Substitutions in a minibinder against a DUF429 protein

The target is a DUF429 domain-containing protein from Pseudomonadales.

Target sequence: MLFAIDTPLGFSKGFTDLIVSRRAPAQIFSSSSNPYLHRETERFLFERGLSPLSPIKDMIGSQATKGIHFLARFAPELERCGLWTDGSSIHAIEAYPSACKRSASIRALRLPFYEDIDGTASAKAKPRDELYHPDLEDALTCALIGWAFEKRPDLLAHPPPTIDPSEGWIYVPSDGLKEVEKG

Starting binder sequence: MLRLLKLARFAEDIFLAIFRDDDGRFYVALRDPGDPDADPVPLALRSELAPRLIRELREFARRRRR

The two are predicted to dock like this:
């Protein structure tokens, strides 16, 4: 089974080096160059028009501990950057469902299950708030990202080989990303 | 083909989606949006339910022919 989790599954390498090894740069010139605030996967997404929350910058470290604790118990082995396993039947990834707002491919995958979210085939069977719970829709989307990770990896953005695998990686559909600004 | 087996609030603030494909593989989403107005509840306490979920899915897969 594969788990798709939408909490941060890691911290920046710079932060880990600071708290574990007391390793720090001599200077930090700007927040954009600050090694503590963001993981490389978050910087990648920020440059491409998404705004994932950061455990350090956005103070959601408690949410990160929830996902990391799940990994420690059920999928503790890092198979490769962004992929955790128990060495057997369990795999886990981090997913970001808000990226799918711009994704035609994920929207198309989600469409056959629209009636399961909305209830019956009757167009007026449920009130709107019962039809669309944003967290249920996001859970569905995360599970579809998990499926794509295994069956349609071509739909997703994958980690470059240069990042520290311990930071993890946020899986999103490639067609949900904006072009990188020329800088 | 993907088959949606479950789409529900699993616990107080955890949302669960489960798909199964034609190969019998499960794809499970854990959405934890958090509550900004409450003390953080560790996923470790709520993840005591995760061993039951994992065990149930493994037993379900074992009852099916390969």
């Amino acid at each position: 089974m594969l788990f798709a989790i939408d909490t941060p599954l890691g911290f920046s390498k710079g932060f880990t080096d600071l708290i574990v090894s007391r390793r720090a740069p001599a200077q930090i010139f700007s927040s954009s160059s600050n090694p503590y605030l963001h993981r490389e996967t978050e910087r990648f997404l920020f440059e491409r028009g998404l705004s994932p929350l950061s455990p350090i910058k956005d103070m959601i470290g408690s949410q990160a501990t929830k996902g990391i604790h799940f990994l420690a118990r059920f999928a503790p082995e890092l198979e490769r950057c962004g992929l955790w396993t128990d060495g057997s039947s369990i795999h886990a990834i981090e997913a970001y469902p808000s990226a799918c707002k711009r994704s035609a491919s994920i929207r198309a995958l989600r469409l056959p299950f629209y009636e399961d979210i909305d209830g019956t085939a009757s167009a007026k069977a449920k009130p709107r708030d019962e039809l669309y719970h944003p967290d249920l829709e996001d859970a569905l989307t995360c599970a579809l990202i998990g499926w794509a990770f295994e069956k349609r990896p071509d739909l997703l953005a994958h980690p470059p080989p240069t990042i520290d695998p311990s930071e993890g990686w946020i899986y999103v559909p490639s067609d949900g990303l904006k072009e990188v600004e020329k800088g | 083909m993907l088959r949606l087996l479950k789409l529900a609030r699993f616990a107080e603030d955890i949302f669960l989606a489960i798909f199964r494909d034609d190969d019998g593989r499960f794809y499970v989403a854990l959405r934890d949006p958090g509550d900004p107005d409450a003390d953080p509840v560790p996923l470790a306490l709520r993840s005591e339910l995760a061993p039951r979920l994992i065990r149930e899915l493994r037993e379900f897969a074992r009852r099916r022919r390969r």

Every structure and every effect on binding described here comes from computation rather than measurement.

The first mutant is L2Y/V28F. Binder Leu2 rests on target Trp147, while binder Val28, in the third strand, pairs its backbone with target Leu2 and Ala4 and lies against Phe3. Predicted affinity is far lower, and no reliable bound arrangement emerges. A bulky ring may disturb the strand pairing, but the two substitutions cannot be separated.

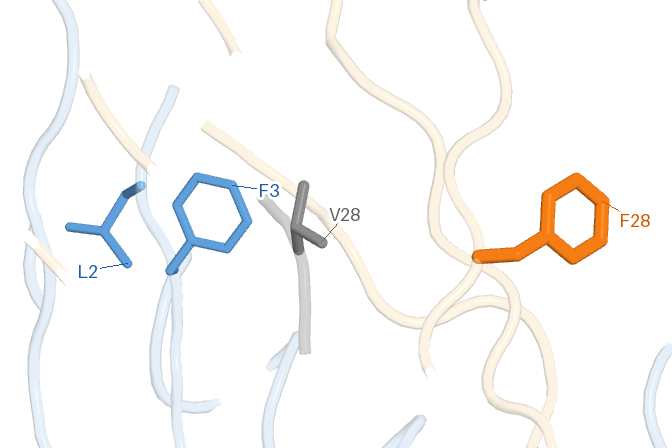
V28F is overlaid on the earlier pose near target Leu2 and Phe3, with the old side chain gray, the new one orange and target residues blue. Here and below, any dashes link polar atoms that lie close in one sampled model; a bond that most other predictions lack is treated as absent in the text.

F15Y/D23N, also made from the starting design, changes a ring that lies on target His133, Asp135 and Leu136 and an aspartate paired with target Lys151. This mutant is far less likely to bind, by the model, and cannot be placed with confidence. Either the lost charge or the added hydroxyl could be responsible.

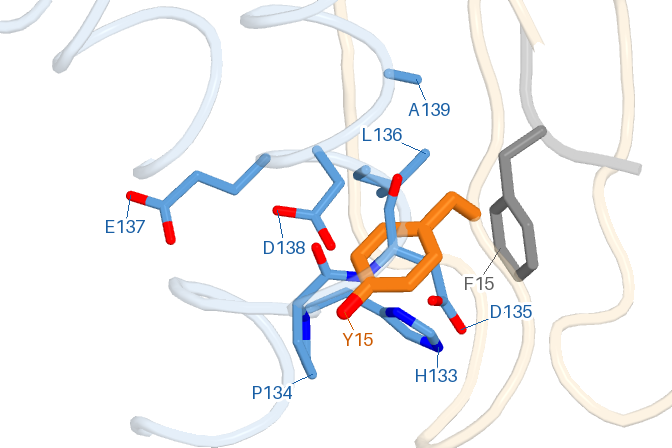
F15Y is overlaid on the earlier pose beside target His133, Asp135 and Leu136.

L4V/R25K/V28F/S47A combines the Val28 substitution with three others. Binder Leu4 contacts target Phe113 and Leu140, binder Arg25 engages target Met1, His91 and Glu150, and binder Ser47 grazes target Arg73 and Phe74. The set is expected to hurt greatly, again leaving no dependable pose. V28F, shared with the first mutant, is a suspect, though an unproven one.

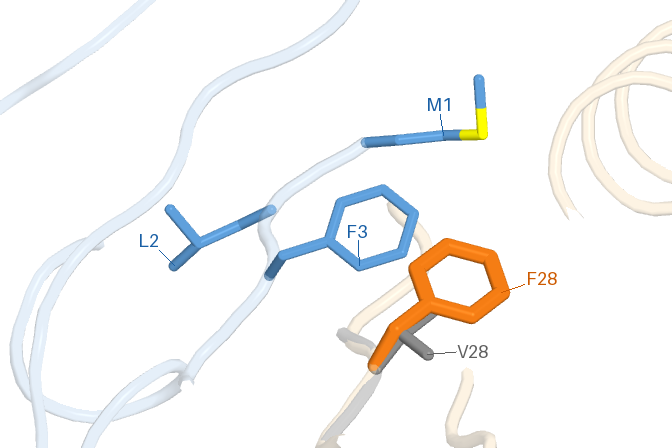
V28F is shown with target Met1, Leu2 and Phe3.

A17K/F19L alters the binder's second strand, where Ala17 sits on target Ala139 and Phe19 covers target Phe113, Leu140, Ala143 and Leu144. Predicted affinity falls steeply, and the starting design is retained. There is no trustworthy pose to inspect, but a long, charged lysine plausibly fits poorly where two alanines met.

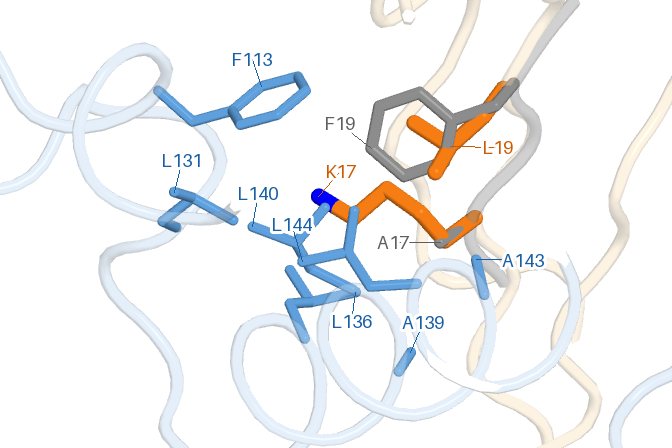
A17K and F19L are shown with target Phe113, Ala139, Leu140, Ala143 and Leu144.

S47E replaces the serine in the binder's helix that only brushes target Arg73 and Phe74. The mutant is more likely to bind, by the model, and becomes the best design so far. The glutamate forms a salt bridge with target Arg73 and a hydrogen bond with His69, so its greater reach and negative charge probably explain the gain.

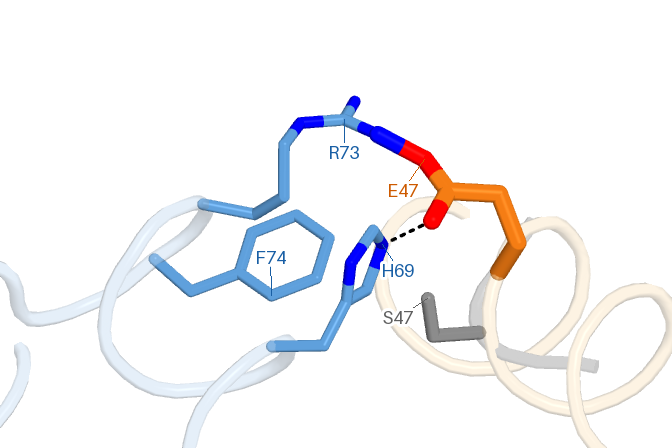
S47E is shown with target His69, Arg73 and Phe74.

D35P/P51E changes a loop aspartate with no steady target contact and a helix proline resting on target Phe74. Predicted affinity is higher, and both substitutions are carried forward with S47E. Binder Pro35 skims target Gln63, and binder Glu51 keeps the Phe74 contact. Removing a proline from a helix and adding one to a loop may steady both, although neither can be credited alone.

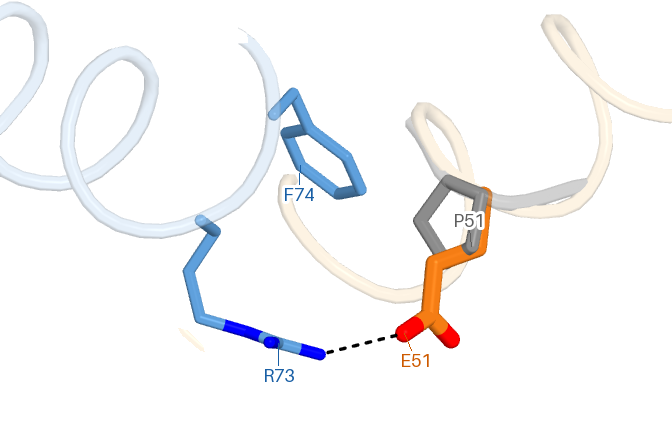
P51E is shown with target Arg73 and Phe74.

L57V/R58I lies farther along the binder's helix, where Leu57 touches target Met1 and Arg58 makes a salt bridge to target Asp86 and a hydrogen bond to Ser89. The pair is expected to hurt severely and is dropped. The valine now meets target Phe3 and the isoleucine target Phe74. These new partners suggest a shifted helix, deprived of its polar anchor.

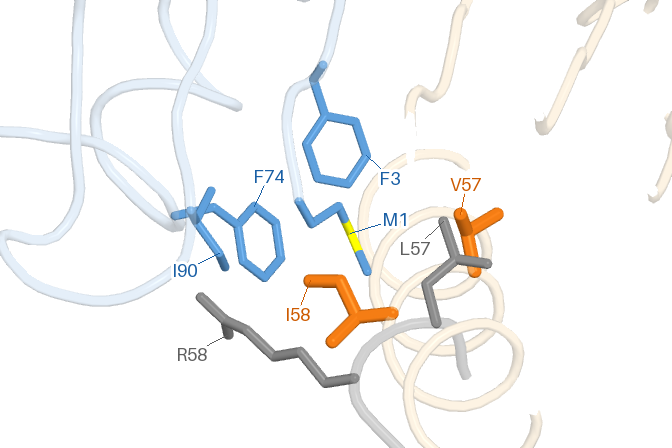
L57V and R58I are shown near target Met1, Phe3, Phe74 and Ile90, with the old binder overlaid on the new pose.

R25E/F26Y alters the binder's third strand. Its Arg25 forms a salt bridge with target Glu150 and hydrogen bonds with Ser89 and His91, and its Phe26 leans on target Met1. Predicted affinity is lower, so neither is kept. The glutamate bonds only to the Met1 backbone, while the tyrosine keeps the strand pairing but loses the Met1 packing. Repulsion from Glu150 and poorer packing may both contribute.

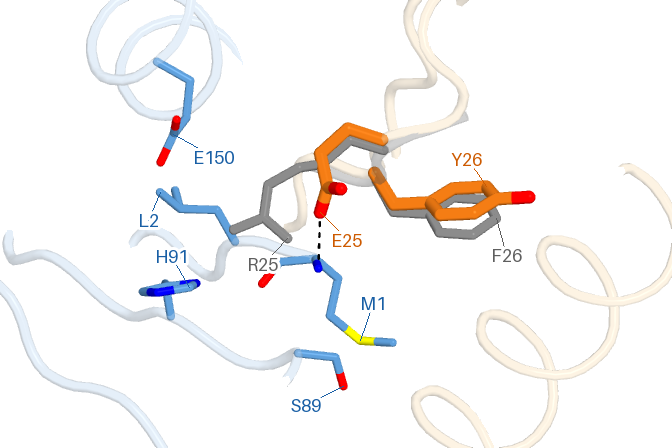
R25E and F26Y are shown with target Met1, Ser89, His91 and Glu150.

F15Y alone adds a hydroxyl to the ring lying on target His133, Asp135 and Leu136. Predicted affinity is essentially unchanged, and phenylalanine stays. Tyrosine makes the same contacts, which points to D23N as the likelier cause of the loss with F15Y/D23N, although the background differs.

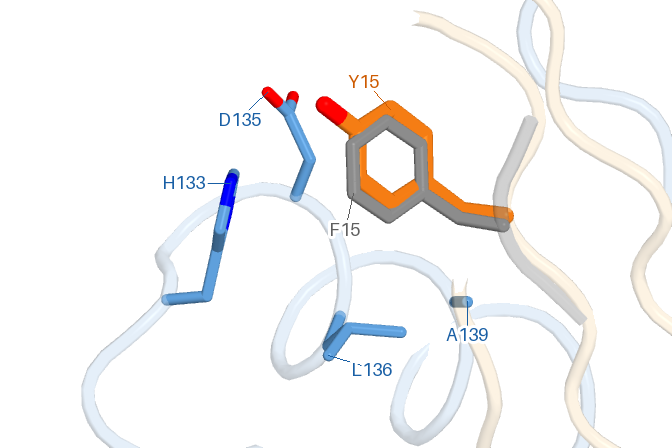
F15Y is shown with target His133, Asp135, Leu136 and Ala139.

F19L/R31Y/D37R/R46F spans the binder. Its Phe19 covers the nonpolar patch around target Leu140, and its Arg31 forms salt bridges with target Asp6, Asp135 and Asp138. Binder Asp37 has no stable target partner, and binder Arg46 just reaches target Lys66. This mutant is more likely to bind, by the model, and becomes the best design so far.

The leucine covers the same patch, which casts suspicion on A17K in the earlier pair. The tyrosine lies against the same aspartates, reaches target Pro97 and hydrogen-bonds to Asp138, while the new arginine pairs with Asp135. Binder Phe46 settles against target Lys66 and Phe70, plausibly replacing charge repulsion with packing. The individual contributions are unresolved.

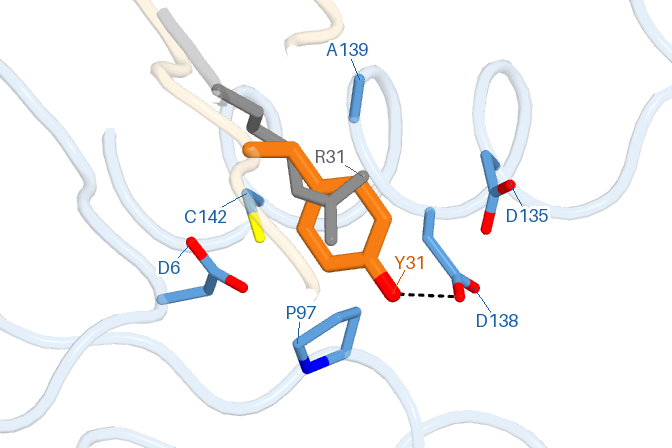
R31Y is shown with target Asp6, Pro97, Asp135 and Asp138.

L7V/F26Y changes a first-strand leucine touching target Leu131 and Leu136, together with the ring on target Met1. The combination is expected to hurt and is set aside. Valine contacts target Glu130 and Leu131 but misses Leu136, and tyrosine again gives up Met1. Either loss of nonpolar contact could account for the result.

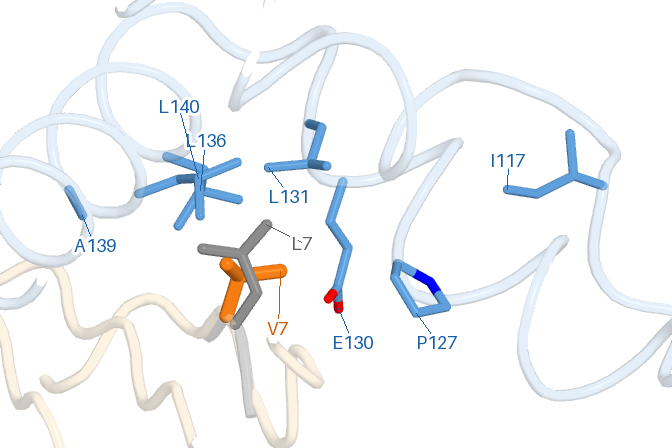
L7V is shown with target Glu130, Leu131 and Leu136.

F15Y/F26Y adds hydroxyls to the rings that sit by target Asp135 and Met1, respectively. Predicted affinity is lower, and both phenylalanines remain. Binder Tyr15 gains a hydrogen bond to Asp135, but binder Tyr26 loses Met1, and its neighbors lose hydrogen bonds to target Ser89 and Glu150. Since F15Y alone was neutral on an earlier background, F26Y probably carries the cost.

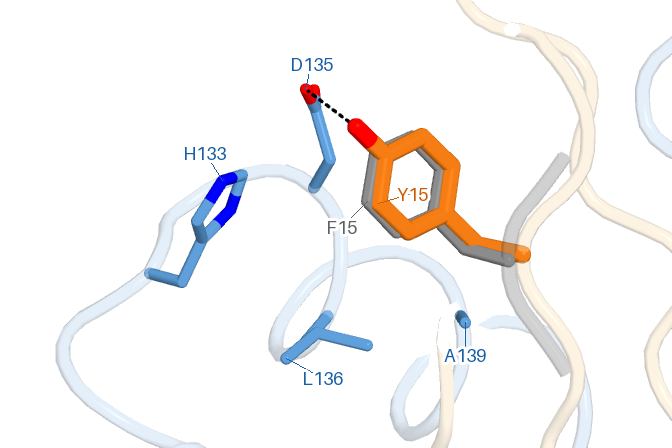
F15Y is shown beside target His133, Asp135, Leu136 and Ala139.

P36F/R58W replaces a loop proline that grazes target Leu53 and the arginine held by target Asp86 and Ser89. The mutant is about as likely to bind, by the model, and is not adopted. Phenylalanine lies against target Leu53 and Ile60, and tryptophan against target Met1. The added nonpolar contact may offset the lost polar bonds.

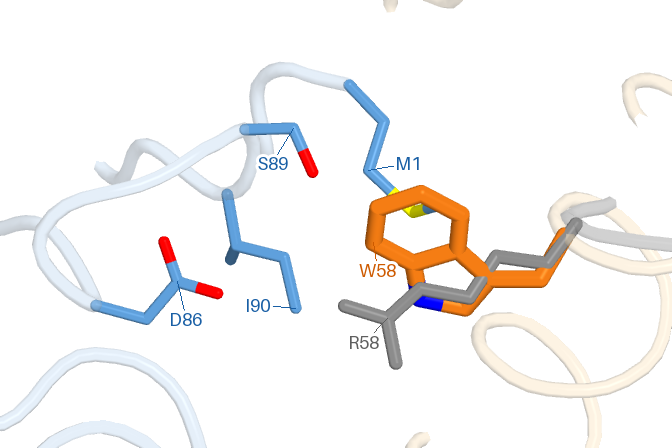
R58W is shown with target Met1, Asp86, Ser89 and Ile90.

In Y31N/D32Q/F46E/E47Y, the replaced tyrosine lies among the target's aspartates, and the replaced aspartate bonds to target Gln63 and Lys66. Binder Phe46 touches target Lys66 and Phe70, and binder Glu47 engages target His69, Arg73 and Phe74. Predicted affinity is lower, and the set is discarded. Asparagine retains only target Ala139, and glutamine hardly reaches Lys66. The new glutamate pairs with Lys66, while the new tyrosine touches His69 and Arg73 without the former polar bonds. The new salt bridge apparently cannot repay these losses.

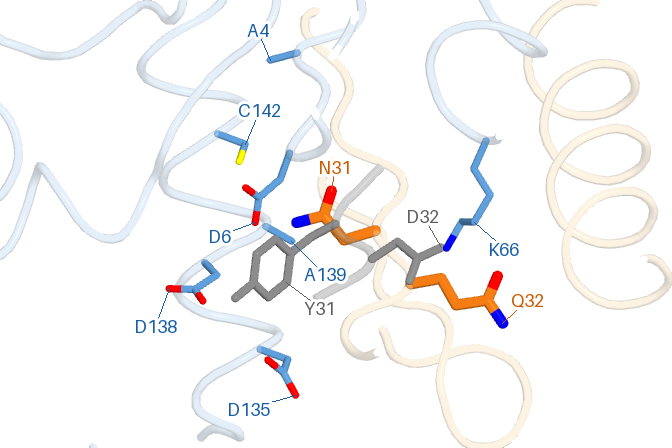
Y31N and D32Q are shown with target Asp6, Lys66, Asp135, Asp138 and Ala139.

A8G removes a first-strand methyl group that lightly brushes target Leu136. It is expected neither to help nor to hurt, and alanine is retained. Glycine makes the same marginal contact, suggesting that the methyl adds little.

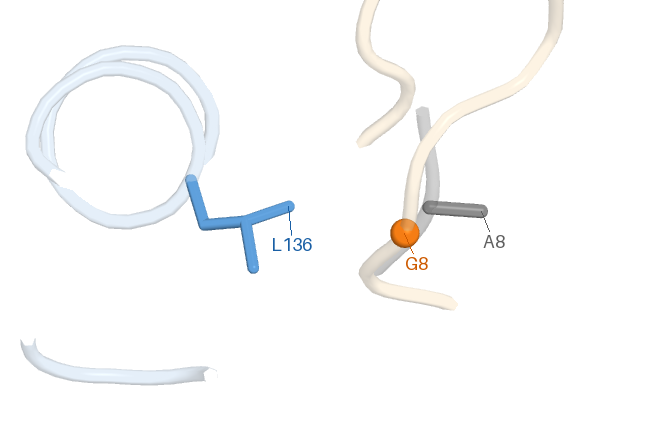
A8G is shown with target Leu136.

L5I/Y31R changes a leucine with no steady target contact and the tyrosine that touches target Pro97 and hydrogen-bonds to Asp138. Predicted affinity is about the same, so the best design so far stands. Isoleucine also finds no partner, while arginine recovers the salt bridges to target Asp6, Asp135 and Asp138. This site seems to accept either residue, so the earlier four-substitution gain may owe little to R31Y.

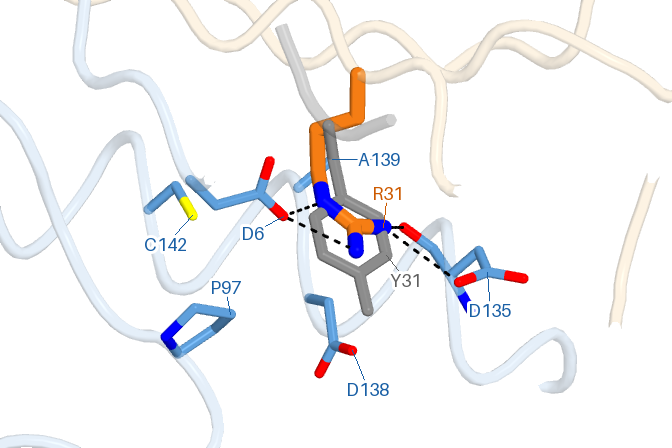
Y31R is shown with target Asp6, Pro97, Asp135 and Asp138.

The best design overall is F19L/R31Y/D35P/D37R/R46F/S47E/P51E, with a confidently modelled interface and far higher predicted affinity than the starting binder.

Final sequence: MLRLLKLARFAEDIFLAILRDDDGRFYVALYDPGPPRADPVPLALFEELAERLIRELREFARRRRR

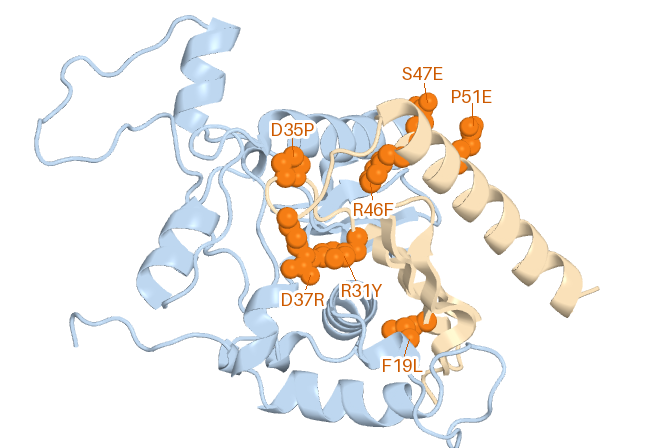
The final complex is shown with the target pale blue, the binder pale orange and side chains that differ from the start as orange spheres.

The predictions favor a binder whose third strand pairs with target Leu2 and Ala4 and carries nonpolar Phe26, Val28 and Leu30 against target Met1 and Phe3. Nearby, they favor keeping small residues at binder positions 17 and 29, leucine at 7, leucine or phenylalanine at 19, and an aromatic ring at 15. Binder position 31 suits a large side chain able to bond to the target's aspartates, either tyrosine or arginine.

Around this core, the predictions favor complementary charges, most clearly glutamate at binder position 47 facing target Arg73. With support only from combined substitutions, they also favor binder Asp23 opposite target Lys151, binder arginines 25, 37 and 58 opposite target Glu150, Asp135 and Asp86, and binder Phe46 against target Phe70. Tyrosine at binder position 26 is best avoided. Bulk at 28, lysine at 17, lost charge at 23, reversed charge at 25 and beta-branched residues at 57 and 58 also accompany lower predicted affinity, although none is tested alone.